# Tuning a minibinder against a PadR family regulator

A tryptophan on a β-strand is the landmark of this site on a PadR family transcriptional regulator from Arsenicicoccus dermatophilus. Our binder is a 72-residue miniprotein.

Target sequence: MKDVDARWPQAWVRAVLEPALLTVLATGPAHGYALAEALADAGFGRLRGGSLYPVLARLEEAGHVTTTWQEGAGGPGRRTYAITAKGHARRAQELAEITALVHVLHDWESATGDPDPDAKEEP

Starting binder: SELAHTEEDARYVILFPSHVAKVIRETDSPGIREEARREFEDAIRDVSEDEGYAEHMDLLNDAYRRLRALVQ

Co-folded model of the target and the binder:
Amino acid sequence: MKDVDARWPQAWVRAVLEPALLTVLATGPAHGYALAEALADAGFGRLRGGSLYPVLARLEEAGHVTTTWQEGAGGPGRRTYAITAKGHARRAQELAEITALVHVLHDWESATGDPDPDAKEEP
Amino acid sequence: SELAHTEEDARYVILFPSHVAKVIRETDSPGIREEARREFEDAIRDVSEDEGYAEHMDLLNDAYRRLRALVQ
Repeated sequence: MKDVDARWPQAWVRAVLEPALLTVLATGPAHGYALAEALADAGFGRLRGGSLYPVLARLEEAGHVTTTWQEGAGGPGRRTYAITAKGHARRAQELAEITALVHVLHDWESATGDPDPDAKEEP
Repeated sequence: SELAHTEEDARYVILFPSHVAKVIRETDSPGIREEARREFEDAIRDVSEDEGYAEHMDLLNDAYRRLRALVQ
């Protein structure tokens, strides 16, 4: 499976990766490859372990997700991530903050009329 | 194409395979152990191939060497 181009810049994807992972897990427990697939389908691009592991490790350490290892029927076992009640609360908080950030940017343009940095210095 | 990762990210990419190494050592399930060994090596490979960790690779290689010793 080839990497899929992200809809947004890498810096944006990384900045929201925590609430994005919690959002996928809010729909149900998932393996790591299923998380990567769901994010790719949503336009975040195909994320690899170097980007995913630090976020998943932080989420688990903070108690926002848990992991279990499930023995596979006739196949290898799999690591499954699940969101916790604390994780649901964290997700809601982060999405509210992202919404507030977007609101500030919109108000900025409306309130200032797309300010020219030199507006006060114009002759 | 990859943004450089932070020092904190580098510490967490050691933590992830550390937890997998603990599973390898402690599980009673051969199927789980086999998959955990696979995930352990895949995690290290993914980080080693990620150019965003280039500035951290001495730290990471030292940590991964020690982790490999624990699960051999």

The tryptophan is target W69, and the binder's first two helices meet over it. The binder's N-terminal loop lies near target Q10 and R14. All structures and effects here come from computational prediction, not measurement. Mutations are always in the binder, and each mutant is built on and compared with the running best.

## 1. H5F

In silico, the H5F mutant's affinity falls far below that of the starting design. Binder H5, in the N-terminal loop, packs against target R14 and hydrogen-bonds to it. Phenylalanine cannot make that bond, which may be why the mutant has no reliable docked structure.

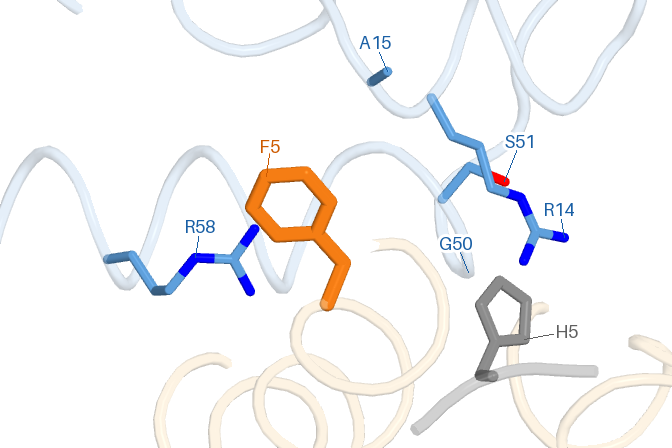
H5F overlaid on the earlier pose near target R14 and S51, with the old side chain gray, the new one orange and target residues blue. Here and below, any dashes link polar atoms that lie close in one sampled model; some don't hold up in repeat predictions, and the text doesn't count them.

## 2. E35S

Relative to the running best, E35S gives a roughly equivalent predicted binder. On helix 2, serine keeps the glutamate's packing against target P76 and G77 and adds a hydrogen bond to the G77 backbone. Binder D46 also gains a hydrogen bond while Y12 loses one. We keep E35.

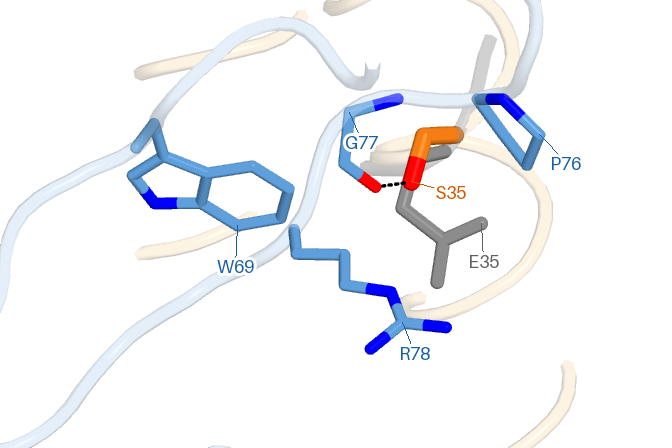
E35S beside target W69, P76 and G77.

## 3. E2I, E35D and A36I

If E2I, E35D and A36I are made together, the binder is expected to bind far worse. No dependable pose emerges. Isoleucine cannot reproduce E2's hydrogen bond to target Q10, aspartate shortens the side chain lying on target P76, and I36 may crowd target W69. Their effects cannot be separated here.

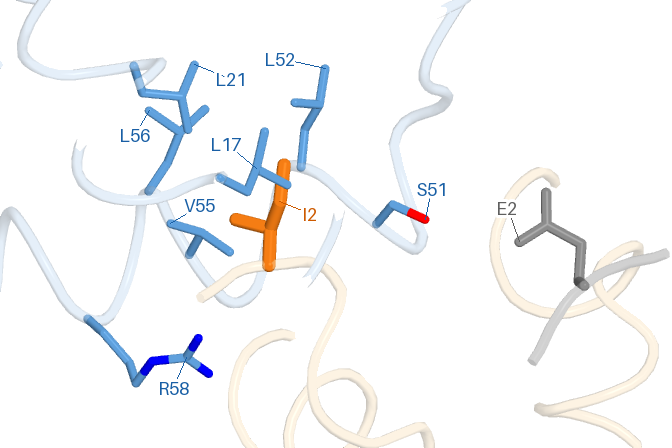
E2I overlaid on the earlier pose, with target L17, S51 and L52.

## 4. Y12H

Y12H renders the binder far less potent at binding the target in the model. On helix 1, Y12 lies across target P54, A57, R58 and E61. Histidine still hydrogen-bonds to E61 but no longer packs against it, suggesting that the larger ring's coverage matters.

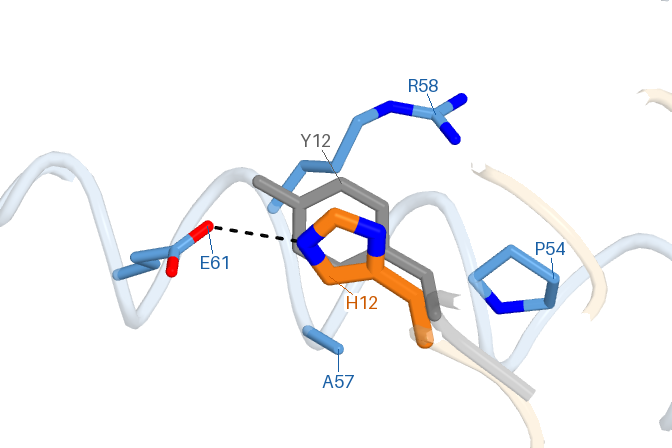
Y12H among target P54, A57, R58 and E61.

## 5. H19R

Should the binder carry H19R, its predicted affinity will rise. H19, on helix 1, only grazes target E60. The longer, positive arginine forms a salt bridge with E60, packs against E60 and E61, and hydrogen-bonds to the target's A57 backbone. It seems well matched to this acidic patch, and the mutant becomes the running best.

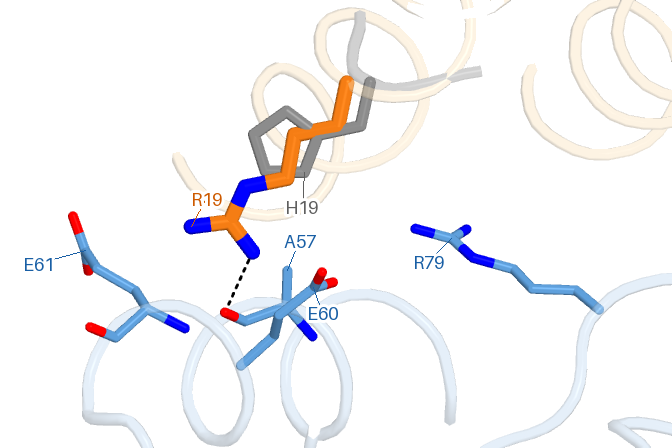
H19R near target A57, E60 and E61.

## 6. V23S, A36L and E39K

In silico, the affinity of the V23S, A36L and E39K mutant declines steeply, and its placement is uncertain. All three original residues touch target W69. Serine removes nonpolar surface, leucine adds bulk, and lysine reverses the charge that pairs with target R79. Any of these could be responsible.

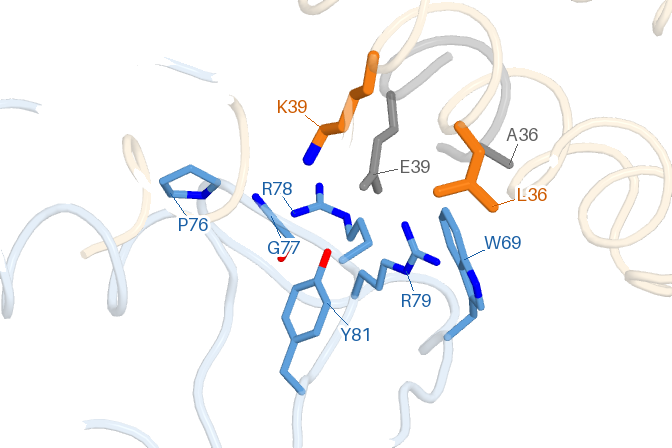
E39K and A36L overlaid on the earlier pose near target W69 and R79.

## 7. L3R, R19M and E49P

Relative to the running best, L3R, R19M and E49P make a much poorer predicted binder. No trustworthy complex results. R3 brings positive charge near target R14, while M19 and P49 forfeit salt bridges to target E60 and R48. Proline may also distort helix 2, so no single cause stands out.

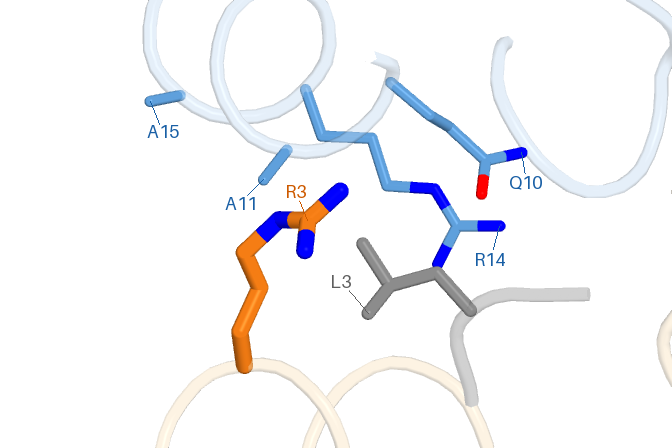
L3R overlaid on the earlier pose near target Q10, A11 and R14.

## 8. E8G, E39K and Y53F

If E8G, E39K and Y53F are made, modelled binding is far worse, without a well-defined pose. Binder E8 hardly reaches target R58, but glycine may loosen helix 1. K39 again faces target R79, and binder F53 lacks the hydroxyl that bonds to the target's G50 backbone. The blame cannot be apportioned.

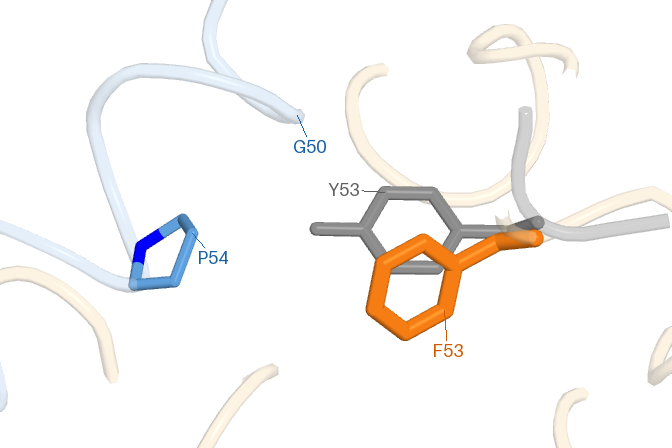
Binder Y53F overlaid on the earlier pose near target G50 and P54.

## 9. V23T

V23T renders the binder less potent by prediction. Threonine still touches target W69 from helix 1, but swaps a methyl for a hydroxyl, probably a poorer partner for the aromatic ring. Neighboring binder V20 also loses its contact with W69.

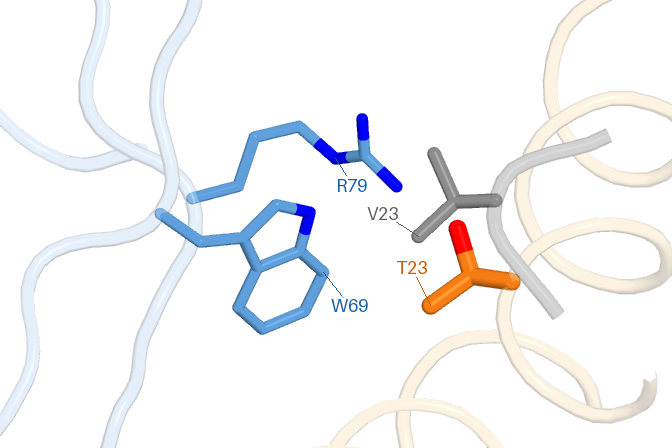
V23T with target W69 and R79.

## 10. A4P

Should the binder carry A4P, its affinity is expected to rise. Both residues hydrogen-bond to target R14 through their backbone. Elsewhere, binder D9 regains a salt bridge to target R58, and L3 stops packing on R14. Proline may help by stiffening the N-terminal loop. A4P joins H19R in the running best.

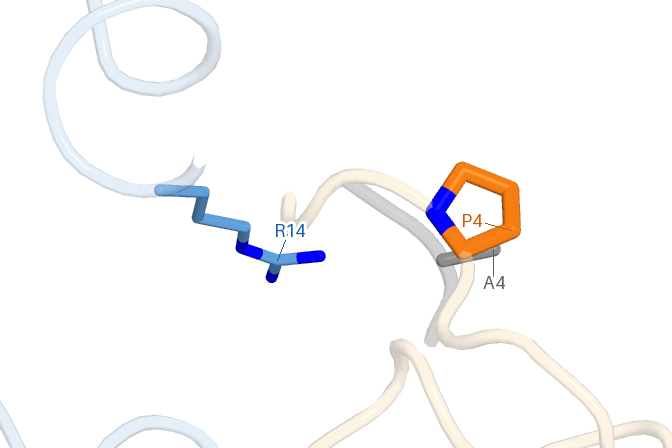
A4P beside target R14.

## 11. V23T with P4 in place

In silico, the V23T mutant's affinity declines relative to the new running best. Threonine keeps the contact with target W69, but binder G31, I32 and E34 lose contacts with target G77, Q70 and P76. In both backgrounds, position 23 appears to prefer a fully nonpolar side chain.

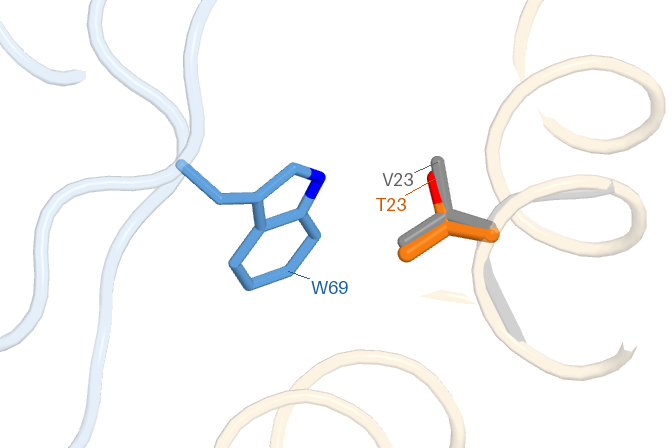
V23T against target W69.

## 12. L3W, F16Y and V20L

Relative to the running best, L3W, F16Y and V20L make a better predicted binder. W3 gives up leucine's backbone hydrogen bonds but spreads over target Q10, V13, R14 and S51. Y16 keeps the ring packing on target Y53 and A57 and adds hydrogen bonds to target R79 and Y81. L20 offers target W69 a larger nonpolar side chain. The credit belongs to the set, and all three are carried forward.

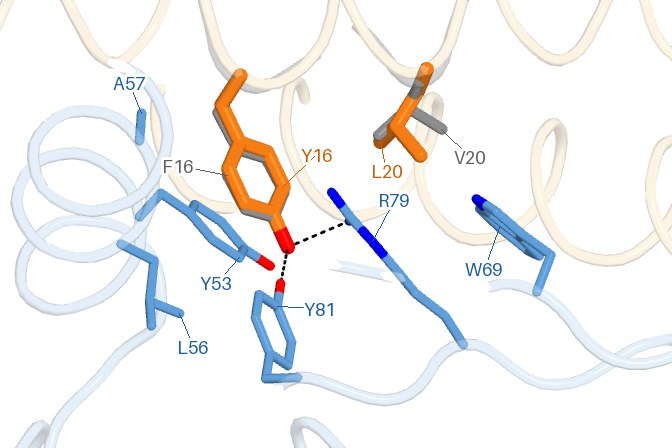
F16Y and V20L near target Y53, A57, W69, R79 and Y81.

## 13. D50E

If D50E is made, the binder is predicted to bind worse. D50, in the loop after helix 2, only brushes the target. Glutamate reaches far enough to pack against target R48 and G50 and hydrogen-bond to the G50 backbone. These added contacts do not explain the decline.

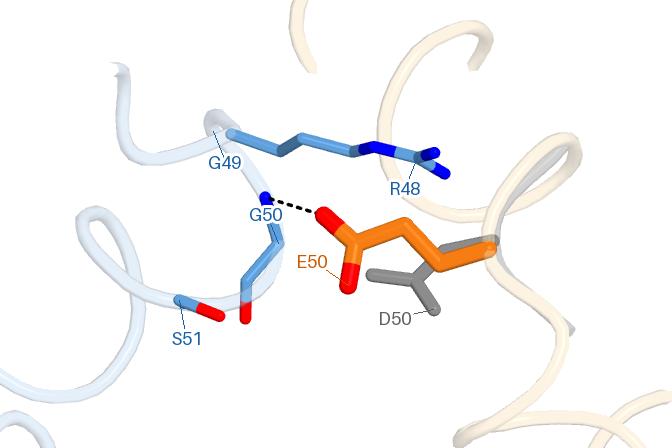
D50E near target R48, G50 and S51.

## 14. E35N

E35N leaves the binder less potent in the model. Asparagine keeps the packing on target W69 and G77, adds P76 and, like serine earlier, hydrogen-bonds to the G77 backbone. However, binder Y16 loses its bond to target R79 and I32 leaves target Q70, which may outweigh the local gains.

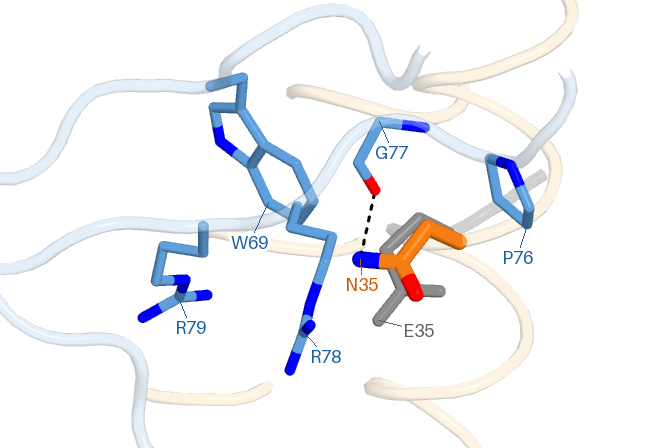
E35N among target W69, P76, G77 and R79.

## 15. E39M

Should the binder carry E39M, its computed affinity will fall. Methionine packs against target W69 and R79 but cannot replace the salt bridge to R79. Binder Y16 also loses its hydrogen bonds to target R79 and Y81, so E39 plausibly holds this polar network together.

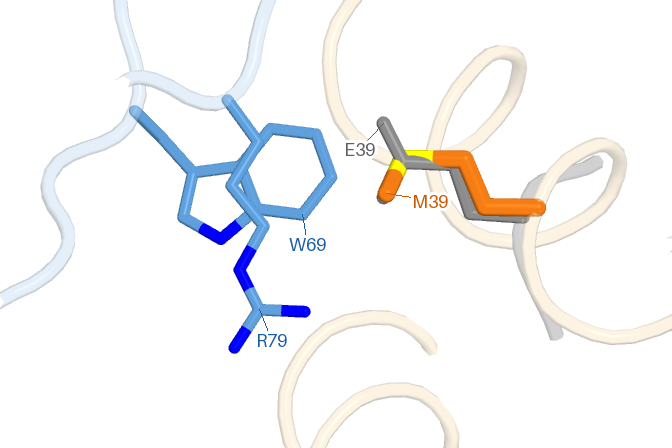
E39M beside target W69 and R79.

## 16. S18E

In silico, the S18E mutant's affinity is about on par with the running best. Neither residue makes a lasting contact with the target from this spot on helix 1, which probably explains the indifference. We keep S18.

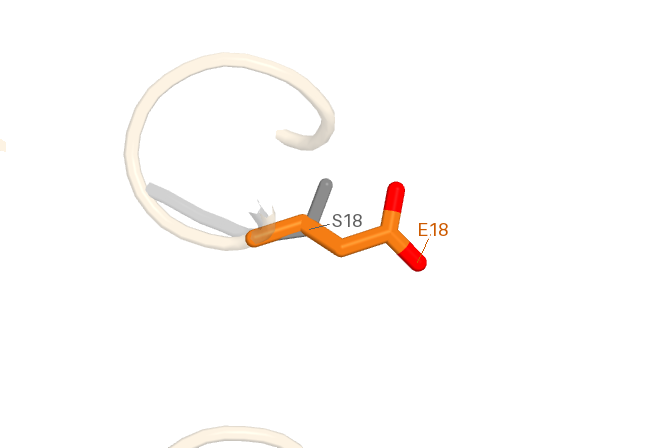
S18E, with no target residue close enough to draw.

## 17. S29G

Relative to the running best, S29G makes a far poorer predicted binder. S29, in the loop between helices 1 and 2, hydrogen-bonds to target E71, which glycine scarcely touches. New backbone bonds from binder G31 and I32 to E71 do not compensate. Losing the hydroxyl and loosening the loop may both contribute.

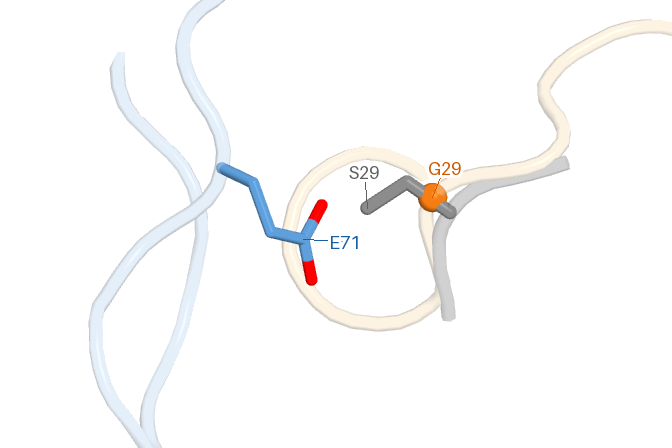
S29G next to target E71.

## 18. W3L, V23T and D50E

If W3L, V23T and D50E are combined, the binder is expected to bind far worse. L3 recovers its backbone bonds but gives up tryptophan's packing on target V13, R14 and S51. T23 still touches target W69, and E50 bonds to the target backbone at G50 and S51. V23T and D50E are each unfavorable alone, so the reversion's share is unknown.

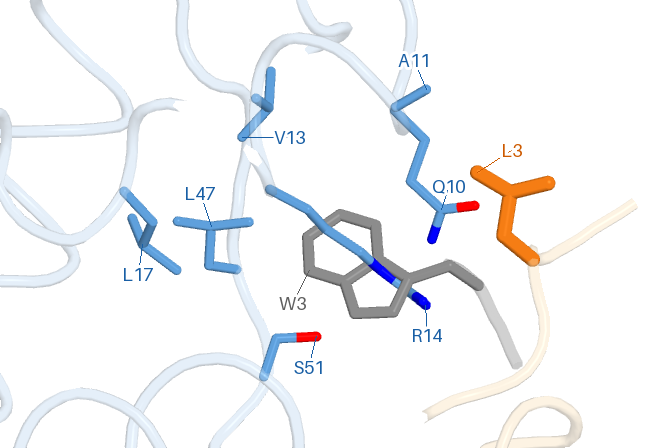
W3L near target Q10, V13, R14 and S51.

## 19. E2I

E2I renders the binder much less potent by prediction. In the running best, E2 packs against target L47 and hydrogen-bonds to target S51 and the R48 backbone. Isoleucine has no polar group to offer and makes no steady contact, suggesting that glutamate anchors the N-terminus.

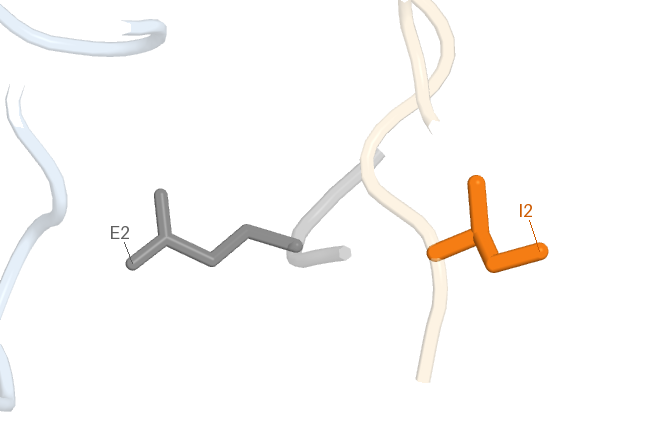
E2I with the old binder overlaid on the new pose, and no target residue close enough to draw.

## What this target wants

The best design comes from mutant 12 and carries L3W, A4P, F16Y, H19R and V20L. It is predicted to bind far better than the starting design, with a confidently modelled interface.

Final binder: SEWPHTEEDARYVILYPSRLAKVIRETDSPGIREEARREFEDAIRDVSEDEGYAEHMDLLNDAYRRLRALVQ

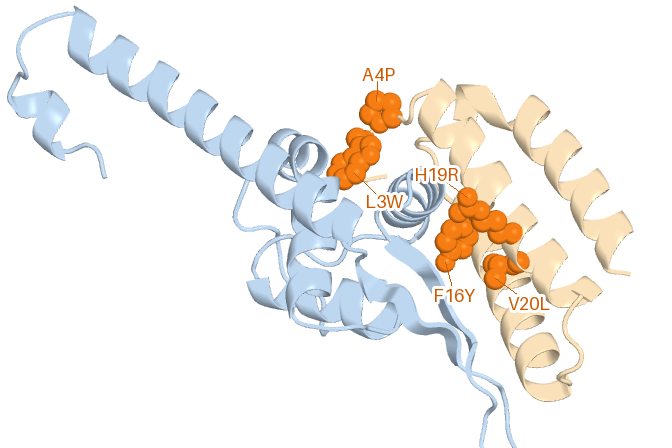
The final complex, with the target pale blue, the binder pale orange and side chains changed from the start as orange spheres.

The predictions favor nonpolar cover for target W69, supplied by binder L20, V23, I32 and A36. They favor a large aromatic ring at binder position 12, over target P54 to E61, and arginine at 19, facing target E60. Around target R79, they favor glutamate at binder position 39, alongside Y16.

In the binder's loops, they favor glutamate at 2, proline at 4, histidine over phenylalanine at 5, and serine at 29 for target E71. W3, Y16 and L20 are supported only as a group.

By the same predictions, avoid a polar residue at 23, a smaller ring at 12, and removing the polar groups at 2, 29 or 39. Extra contacts are no guarantee, since D50E and E35N both add hydrogen bonds yet lower the predicted affinity.